# Editing a minibinder against a RelE/ParE family toxin

How does a small helical protein cover a hydrophobic patch ringed by amides and charges? That was the problem posed by this type II toxin-antitoxin system RelE/ParE family toxin from Bacillaceae. Its site set tryptophan, leucine, phenylalanine and valine beside polar groups that are costly to bury without partners. All structures and outcomes here were computed by a predictive model, and none was measured experimentally.

Target: MKIKWANQALEGFQNIKSQHFTMQETKEYKKSLVKNIEEKVSLLGTSIPVNEREWKGSYKLIIDKYIIYYSLSDDRTTCYIEYFKHSRQRR

Starting binder: GLSRDEIENQIITVIIRFGMDADEQKEAKRRAKGDLRAWIRLLKASADPDDDFRARLDELEALL

Here is the predicted structure of the unmutated complex.
Amino acid sequence: MKIKWANQALEGFQNIKSQHFTMQETKEYKKSLVKNIEEKVSLLGTSIPVNEREWKGSYKLIIDKYIIYYSLSDDRTTCYIEYFKHSRQRR
Amino acid sequence: GLSRDEIENQIITVIIRFGMDADEQKEAKRRAKGDLRAWIRLLKASADPDDDFRARLDELEALL
Repeated sequence: MKIKWANQALEGFQNIKSQHFTMQETKEYKKSLVKNIEEKVSLLGTSIPVNEREWKGSYKLIIDKYIIYYSLSDDRTTCYIEYFKHSRQRR
Repeated sequence: GLSRDEIENQIITVIIRFGMDADEQKEAKRRAKGDLRAWIRLLKASADPDDDFRARLDELEALL
């Protein structure tokens, strides 16, 4: 399955701030987080549909403090990571 | 061939998978001014020496 990240998801992902970690530790965490997200969307597929009107037709994944919205192409060969936000972020 | 939007989404996916520093990727995108080839070249110049990152960007550049 191909996975494609949308620009809105990149914008949200960029907001992951360094906390108590070095730049290299933050980079390693980000890479690990991405692998976990991509693995889980591949396994879950359509298992957890979104009821929220603004995300109708999408699916939701929660990892750590982050919410990821994704959708599948009609033939299910491509997964689009459409949005990424911190769970306490209102937008 | 892939559309410009599809190539752009693949560039974004490479940026995400590499864990690229947010300031570096924003600067590269700003300097590219919407030119996908320039964007790829700037990303390659800003990245750590990661052979996989460079190879993925080389593949995308070949599509342009």

Initially, the binder's first helix laid Ile12, Thr13 and Ile16 around target Trp5, while binder Arg17 paired with target Glu38. The second helix covered target Gln14. Each trial edited the binder that was best so far, the incumbent.

## Trial 1: p.Phe18Asn

With p.Phe18Asn, the design scored above the starting binder and became the incumbent. Both side chains, late in helix 1, only grazed target Lys27 and Lys31. Elsewhere, binder Asp50 gained a salt bridge to target Lys31, and binder Asp48 lost one to target Lys27. An amide probably suited this charged rim better than a poorly buried ring.

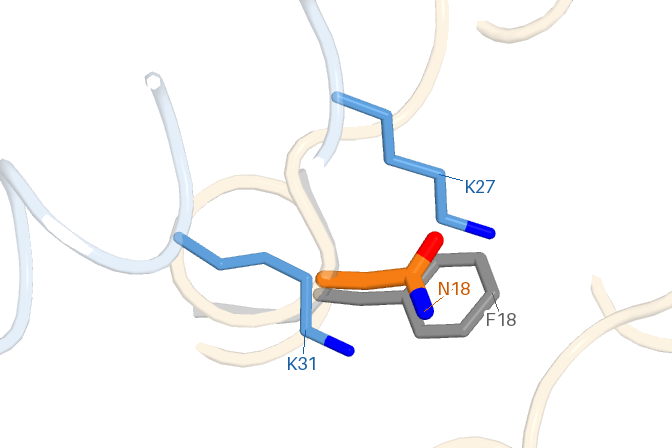
The p.Phe18Asn edit near target Lys27 and Lys31, with the old side chain gray, the new one orange and target residues blue. Dashes in these pictures mark polar contacts in a single prediction; only those that persist from model to model count as bonds in the text.

## Trial 2: p.Thr13Met and p.Gln25Leu

Together, p.Thr13Met and p.Gln25Leu scored far below the incumbent. Binder Thr13 had rested against target Trp5, and Gln25 in helix 2 had hydrogen-bonded to target Gln14. No reliable binding mode emerged. Leucine cannot supply that side-chain bond and methionine needs more room than threonine, so either could have been responsible.

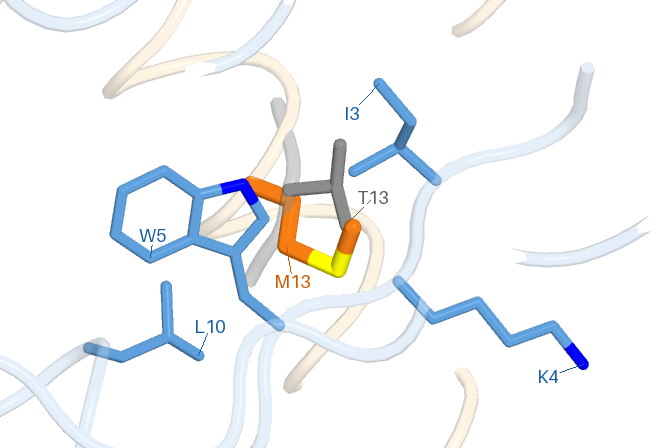
The p.Thr13Met edit beside target Ile3, Lys4, Trp5 and Leu10.

## Trial 3: p.Gln25Leu and p.Lys29Thr

Pairing p.Gln25Leu with p.Lys29Thr put the score far below the incumbent's. The model could not place this variant confidently. Binder Lys29, also in helix 2, had only brushed target Asn7, making the loss of the hydrogen bond to target Gln14 the likelier cause, although p.Gln25Leu was never tested alone.

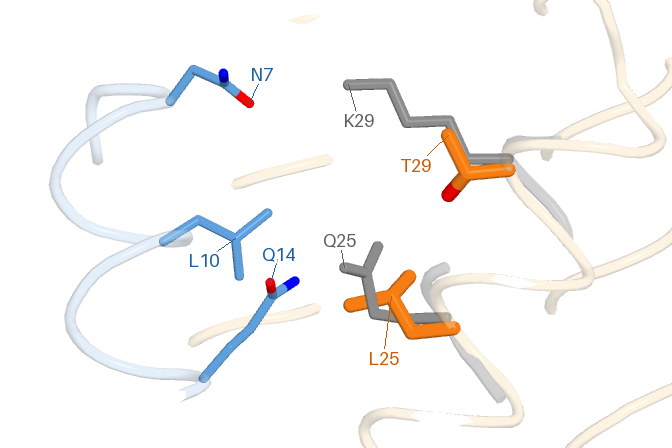
The p.Gln25Leu and p.Lys29Thr edits laid onto the earlier pose, near target Asn7, Leu10 and Gln14.

## Trial 4: p.Ile12Phe and p.Asp48Ala

The variant carrying p.Ile12Phe and p.Asp48Ala scored far above the incumbent, and both edits were kept. Binder Ile12 had contacted target Trp5, Asn7 and Leu10, whereas Phe12 lay along the target helix over Leu10, Glu11 and Gln14. A broad ring can cover both a leucine and the carbon stems of polar side chains, which may explain the gain.

Neighbouring contacts shifted too. Binder Asn9 gained a hydrogen bond to target Asn7, binder Ile16 traded target Trp5 and Val34 for Gln14, and binder Arg17 picked up target Val34. In the binder's loop, Asp48 had scarcely reached target Lys27, and Ala48 made no consistent contact.

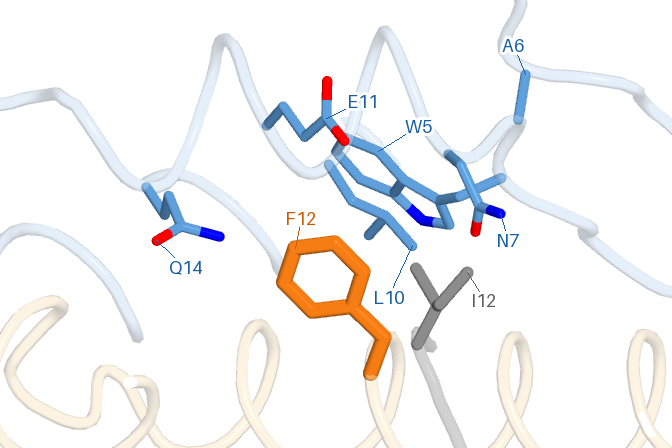
The p.Ile12Phe edit among target Trp5, Asn7, Leu10, Glu11 and Gln14.

## Trial 5: p.Phe12Ile

The reversal p.Phe12Ile scored far below the incumbent. Binder Ile12 returned to target Trp5, Asn7 and Leu10, and the neighbouring gains were undone. Because Ala48 remained, this isolated the ring's contribution: Phe12 appeared to determine how helix 1 sat on the target.

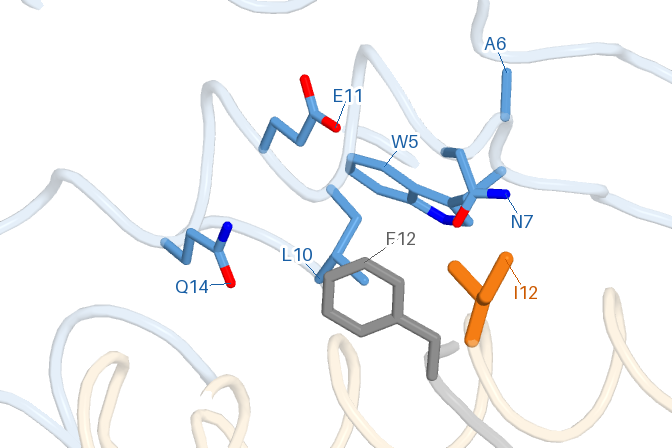
The p.Phe12Ile edit among target Trp5, Asn7, Leu10, Glu11 and Gln14.

## Trial 6: p.Ile15Val and p.Ile16Ala

Combining p.Ile15Val and p.Ile16Ala gave a score far below the incumbent's. Binder Ile15 had made no lasting target contact, but Ile16 had nestled against target Leu10, Phe13 and Gln14. The variant's placement was uncertain, plausibly because alanine was too short to fill that largely hydrophobic space.

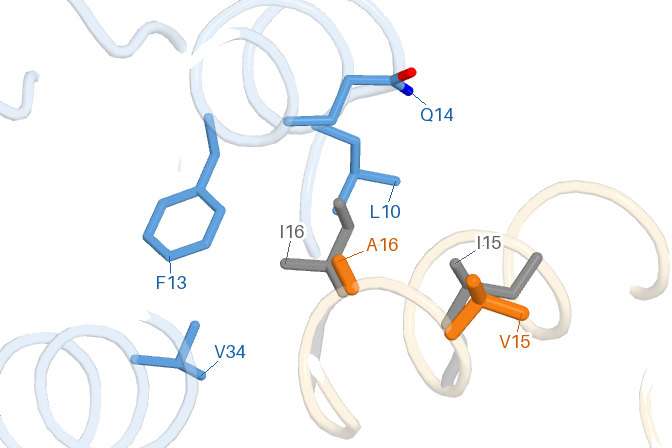
The p.Ile15Val and p.Ile16Ala edits laid onto the earlier pose, with target Leu10, Phe13, Gln14 and Val34.

## Trial 7: p.Ile15Val and p.Asp58Ser

With p.Ile15Val and p.Asp58Ser, the design scored above the incumbent and replaced it. Neither position, in helices 1 and 4 respectively, held a steady target contact before or after, so the contacts did not explain the gain. Tolerance of Val15 here did point toward Ala16 as the previous trial's problem.

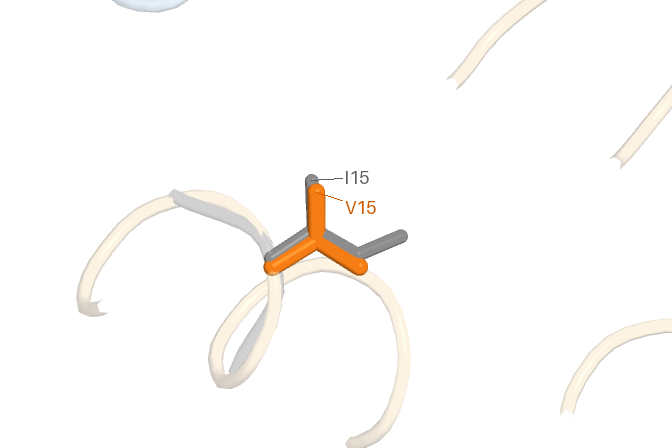
The p.Ile15Val edit, with no target residue near enough to draw.

## Trial 8: p.Phe12Gln and p.Ala48Gln

The edits p.Phe12Gln and p.Ala48Gln scored far below the incumbent. No dependable complex was predicted. Binder Ala48 had at most skimmed target Lys27, so the more probable cause was exchanging the ring over target Leu10, Glu11 and Gln14 for a flexible, polar side chain.

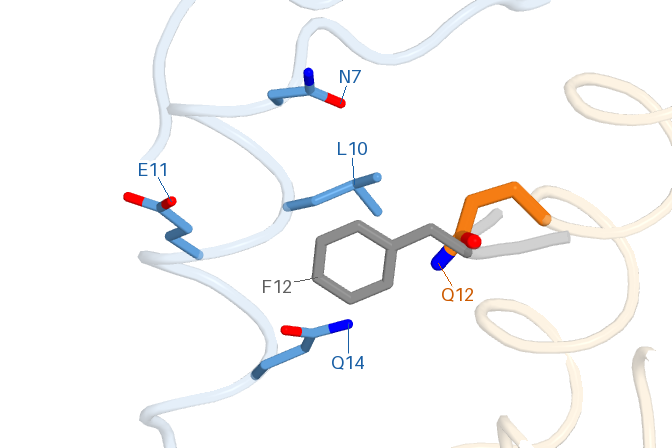
The p.Phe12Gln edit facing target Asn7, Leu10, Glu11 and Gln14.

## Trial 9: p.Phe12Val and p.Asn18Gly

Introducing p.Phe12Val with p.Asn18Gly sent the score far below the incumbent's. The binder's position became unclear. Valine, short and beta-branched, probably could not span the surface Phe12 had covered. Binder Asn18 had only lightly met target Lys27 and Lys31, but glycine may have loosened helix 1.

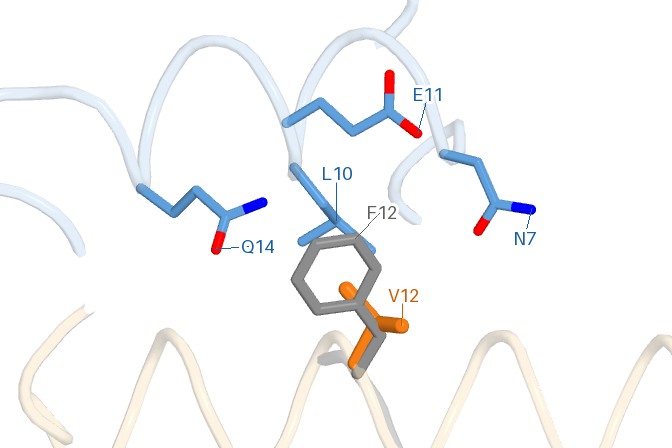
The p.Phe12Val edit laid onto the earlier pose, by target Asn7, Leu10, Glu11 and Gln14.

## Trial 10: p.Phe12Val and p.Gly19Ala

When p.Phe12Val accompanied p.Gly19Ala, the variant scored far below the incumbent. It too lacked a trustworthy pose. Besides removing the ring, it altered the loop after helix 1, where binder Gly19 had grazed target Lys27, Lys30 and Lys31. This trial could not separate the two effects.

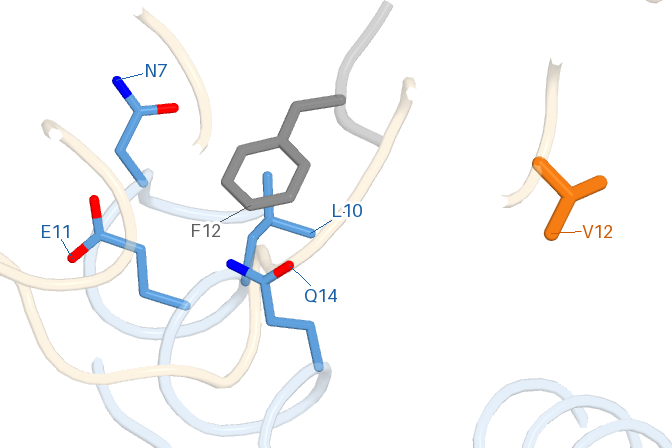
Target Asn7, Leu10, Glu11 and Gln14 around p.Phe12Val, laid onto the earlier pose.

## Trial 11: p.Gly19Ala

Alone, p.Gly19Ala scored far below the incumbent. One added methyl left the model unsure of the complex, which glycine's faint contacts with the target lysines did not explain. The turn may have required backbone angles that favor glycine, or lacked room for a side chain.

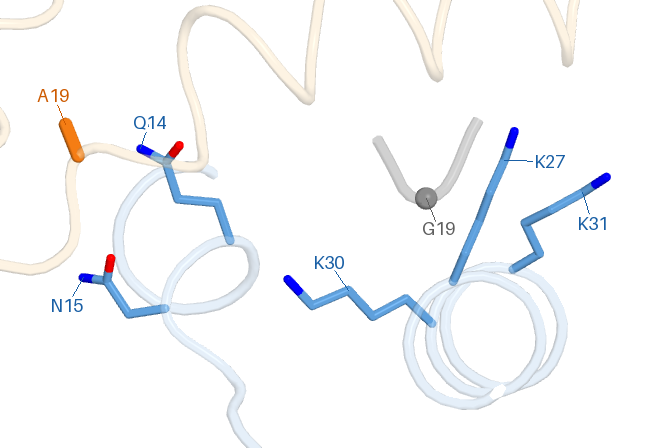
The p.Gly19Ala edit laid onto the earlier pose, near target Gln14, Asn15, Lys27, Lys30 and Lys31.

## Trial 12: p.Phe12Val and p.Ile16Ala

The pair p.Phe12Val and p.Ile16Ala scored far below the incumbent. One helical turn apart, binder Phe12 and Ile16 had shared target Leu10 and Gln14. Shrinking both presumably hollowed out the centre of the interface, and no convincing arrangement was found.

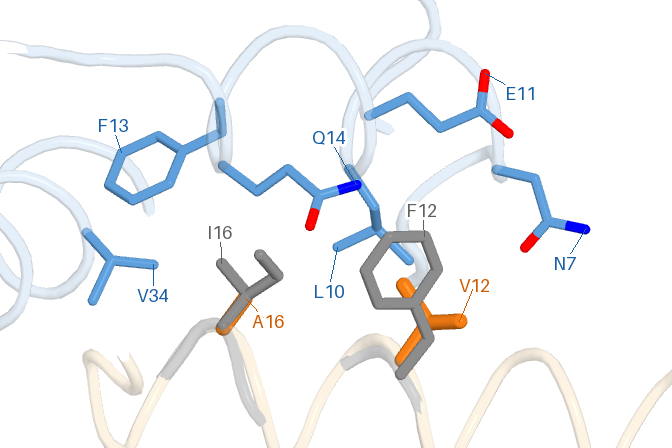
The p.Phe12Val and p.Ile16Ala edits laid onto the earlier pose, with target Leu10, Glu11, Phe13 and Gln14.

## Trial 13: p.Asn9Phe and p.Arg17Phe

After p.Asn9Phe and p.Arg17Phe, the design scored far below the incumbent. In helix 1, Asn9 had hydrogen-bonded to target Asn7 and the backbone of target Trp5. Binder Arg17 had lain against target Val34 while forming a salt bridge with Glu38. Phenylalanine could replace neither polar interaction, a plausible reason the variant could not be placed reliably.

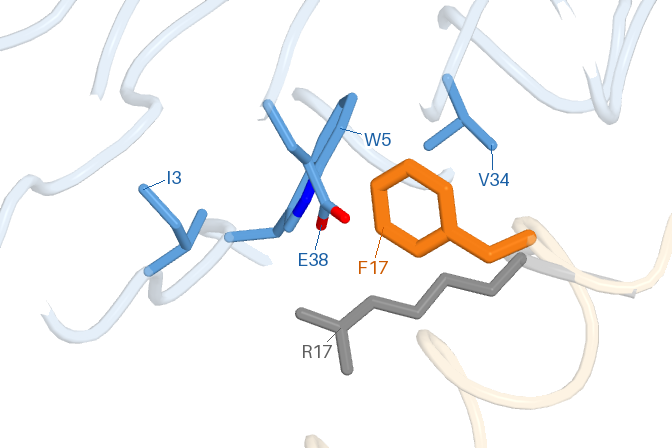
The p.Arg17Phe edit laid onto the earlier pose, beside target Ile3, Trp5, Val34 and Glu38.

## Trial 14: p.Asn18Gly

By itself, p.Asn18Gly scored far below the incumbent. Binder Asn18's marginal contacts with target Lys27 and Lys31 hardly accounted for the loss of a confident pose. Glycine's flexibility may have unsettled the end of helix 1.

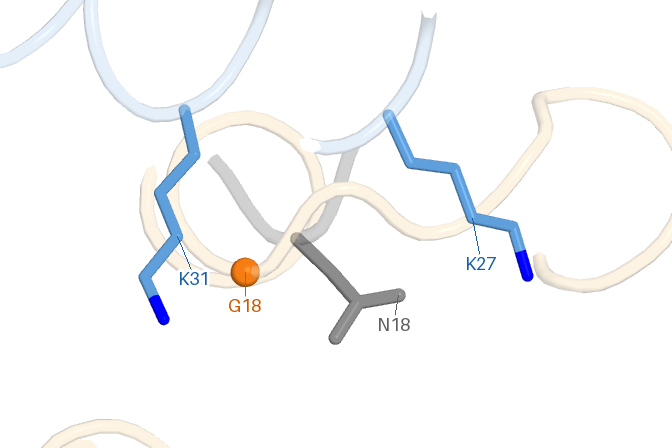
The p.Asn18Gly edit near target Lys27 and Lys31.

## Trial 15: p.Thr13Arg

The score for p.Thr13Arg fell far below the incumbent's. Binder Thr13 had by now made only glancing contact with target Trp5 and Leu10, yet the variant had no well-defined pose. A long, charged side chain probably fitted poorly beside these hydrophobic residues, and a size limit would also fit the earlier methionine variant.

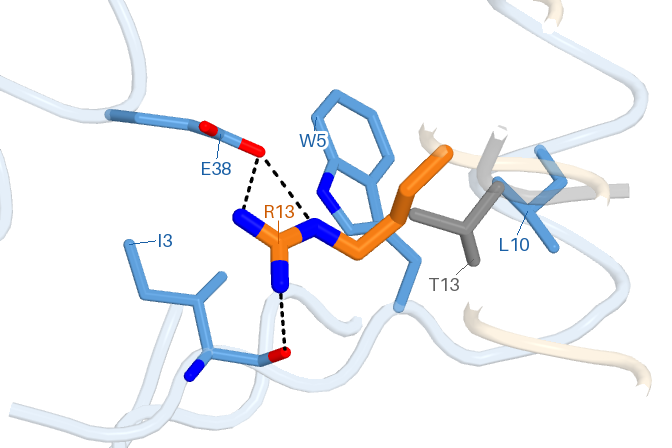
The p.Thr13Arg edit beside target Ile3, Trp5, Leu10 and Glu38.

## Trial 16: p.Asn18Gly and p.Gln25Tyr

Taken together, p.Asn18Gly and p.Gln25Tyr scored below the incumbent. Binder Gly18 still brushed target Lys27 and Lys31, and binder Asp50 gained a salt bridge to the latter. Binder Tyr25 leaned on target Gln14 in place of the hydrogen bond. The drop was smaller than with Gly18 alone, suggesting that tyrosine partly compensated.

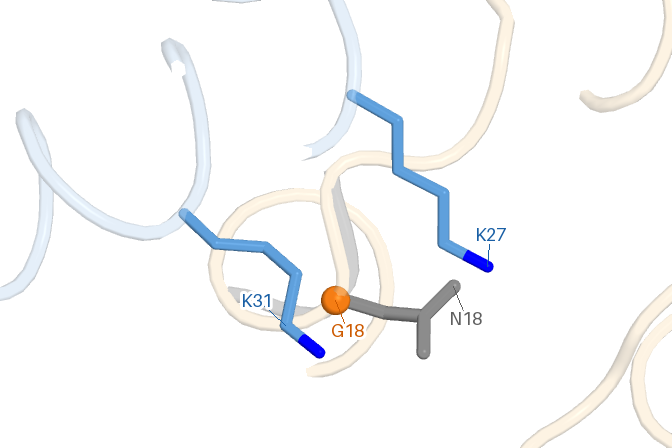
Target Lys27 and Lys31 alongside p.Asn18Gly.

## The final design and what the target wanted

The trial 7 design was best overall and scored far above the start, carrying p.Ile12Phe, p.Ile15Val, p.Phe18Asn, p.Asp48Ala and p.Asp58Ser.

Final binder: GLSRDEIENQIFTVVIRNGMDADEQKEAKRRAKGDLRAWIRLLKASAAPDDDFRARLSELEALL

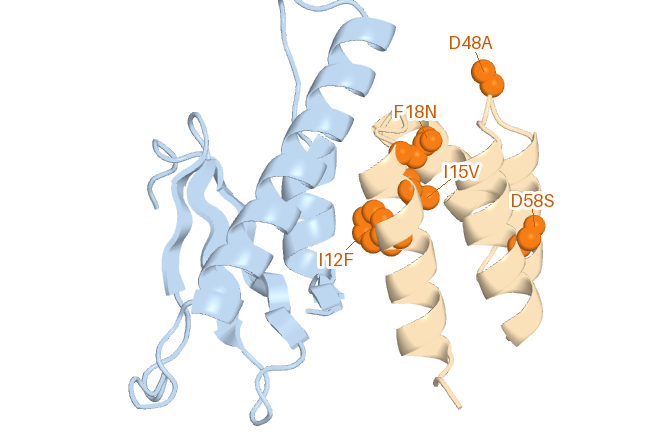
The final complex, with the target pale blue, the binder pale orange and changed side chains as orange spheres.

The predictions favored a hydrophobic centre on helix 1: an aromatic ring at binder position 12 over target Leu10, Glu11 and Gln14, and probably a bulky aliphatic residue at 16 against target Leu10 and Phe13. Polar partners surrounded it, with binder Asn9, Arg17 and Gln25 meeting target Asn7, Glu38 and Gln14 respectively, though none was edited alone. Binder Asp21 and Ala22, never varied, added packing against target Met23 and Gln14.

At the binder's margins, the predictions favored compact Thr13, polar Asn18 and glycine at 19. The clearest things to avoid were isoleucine at 12, arginine at 13, glycine at 18 and alanine at 19. Paired edits also argued against valine or glutamine at 12, alanine at 16, leucine at 25, and phenylalanines at 9 and 17.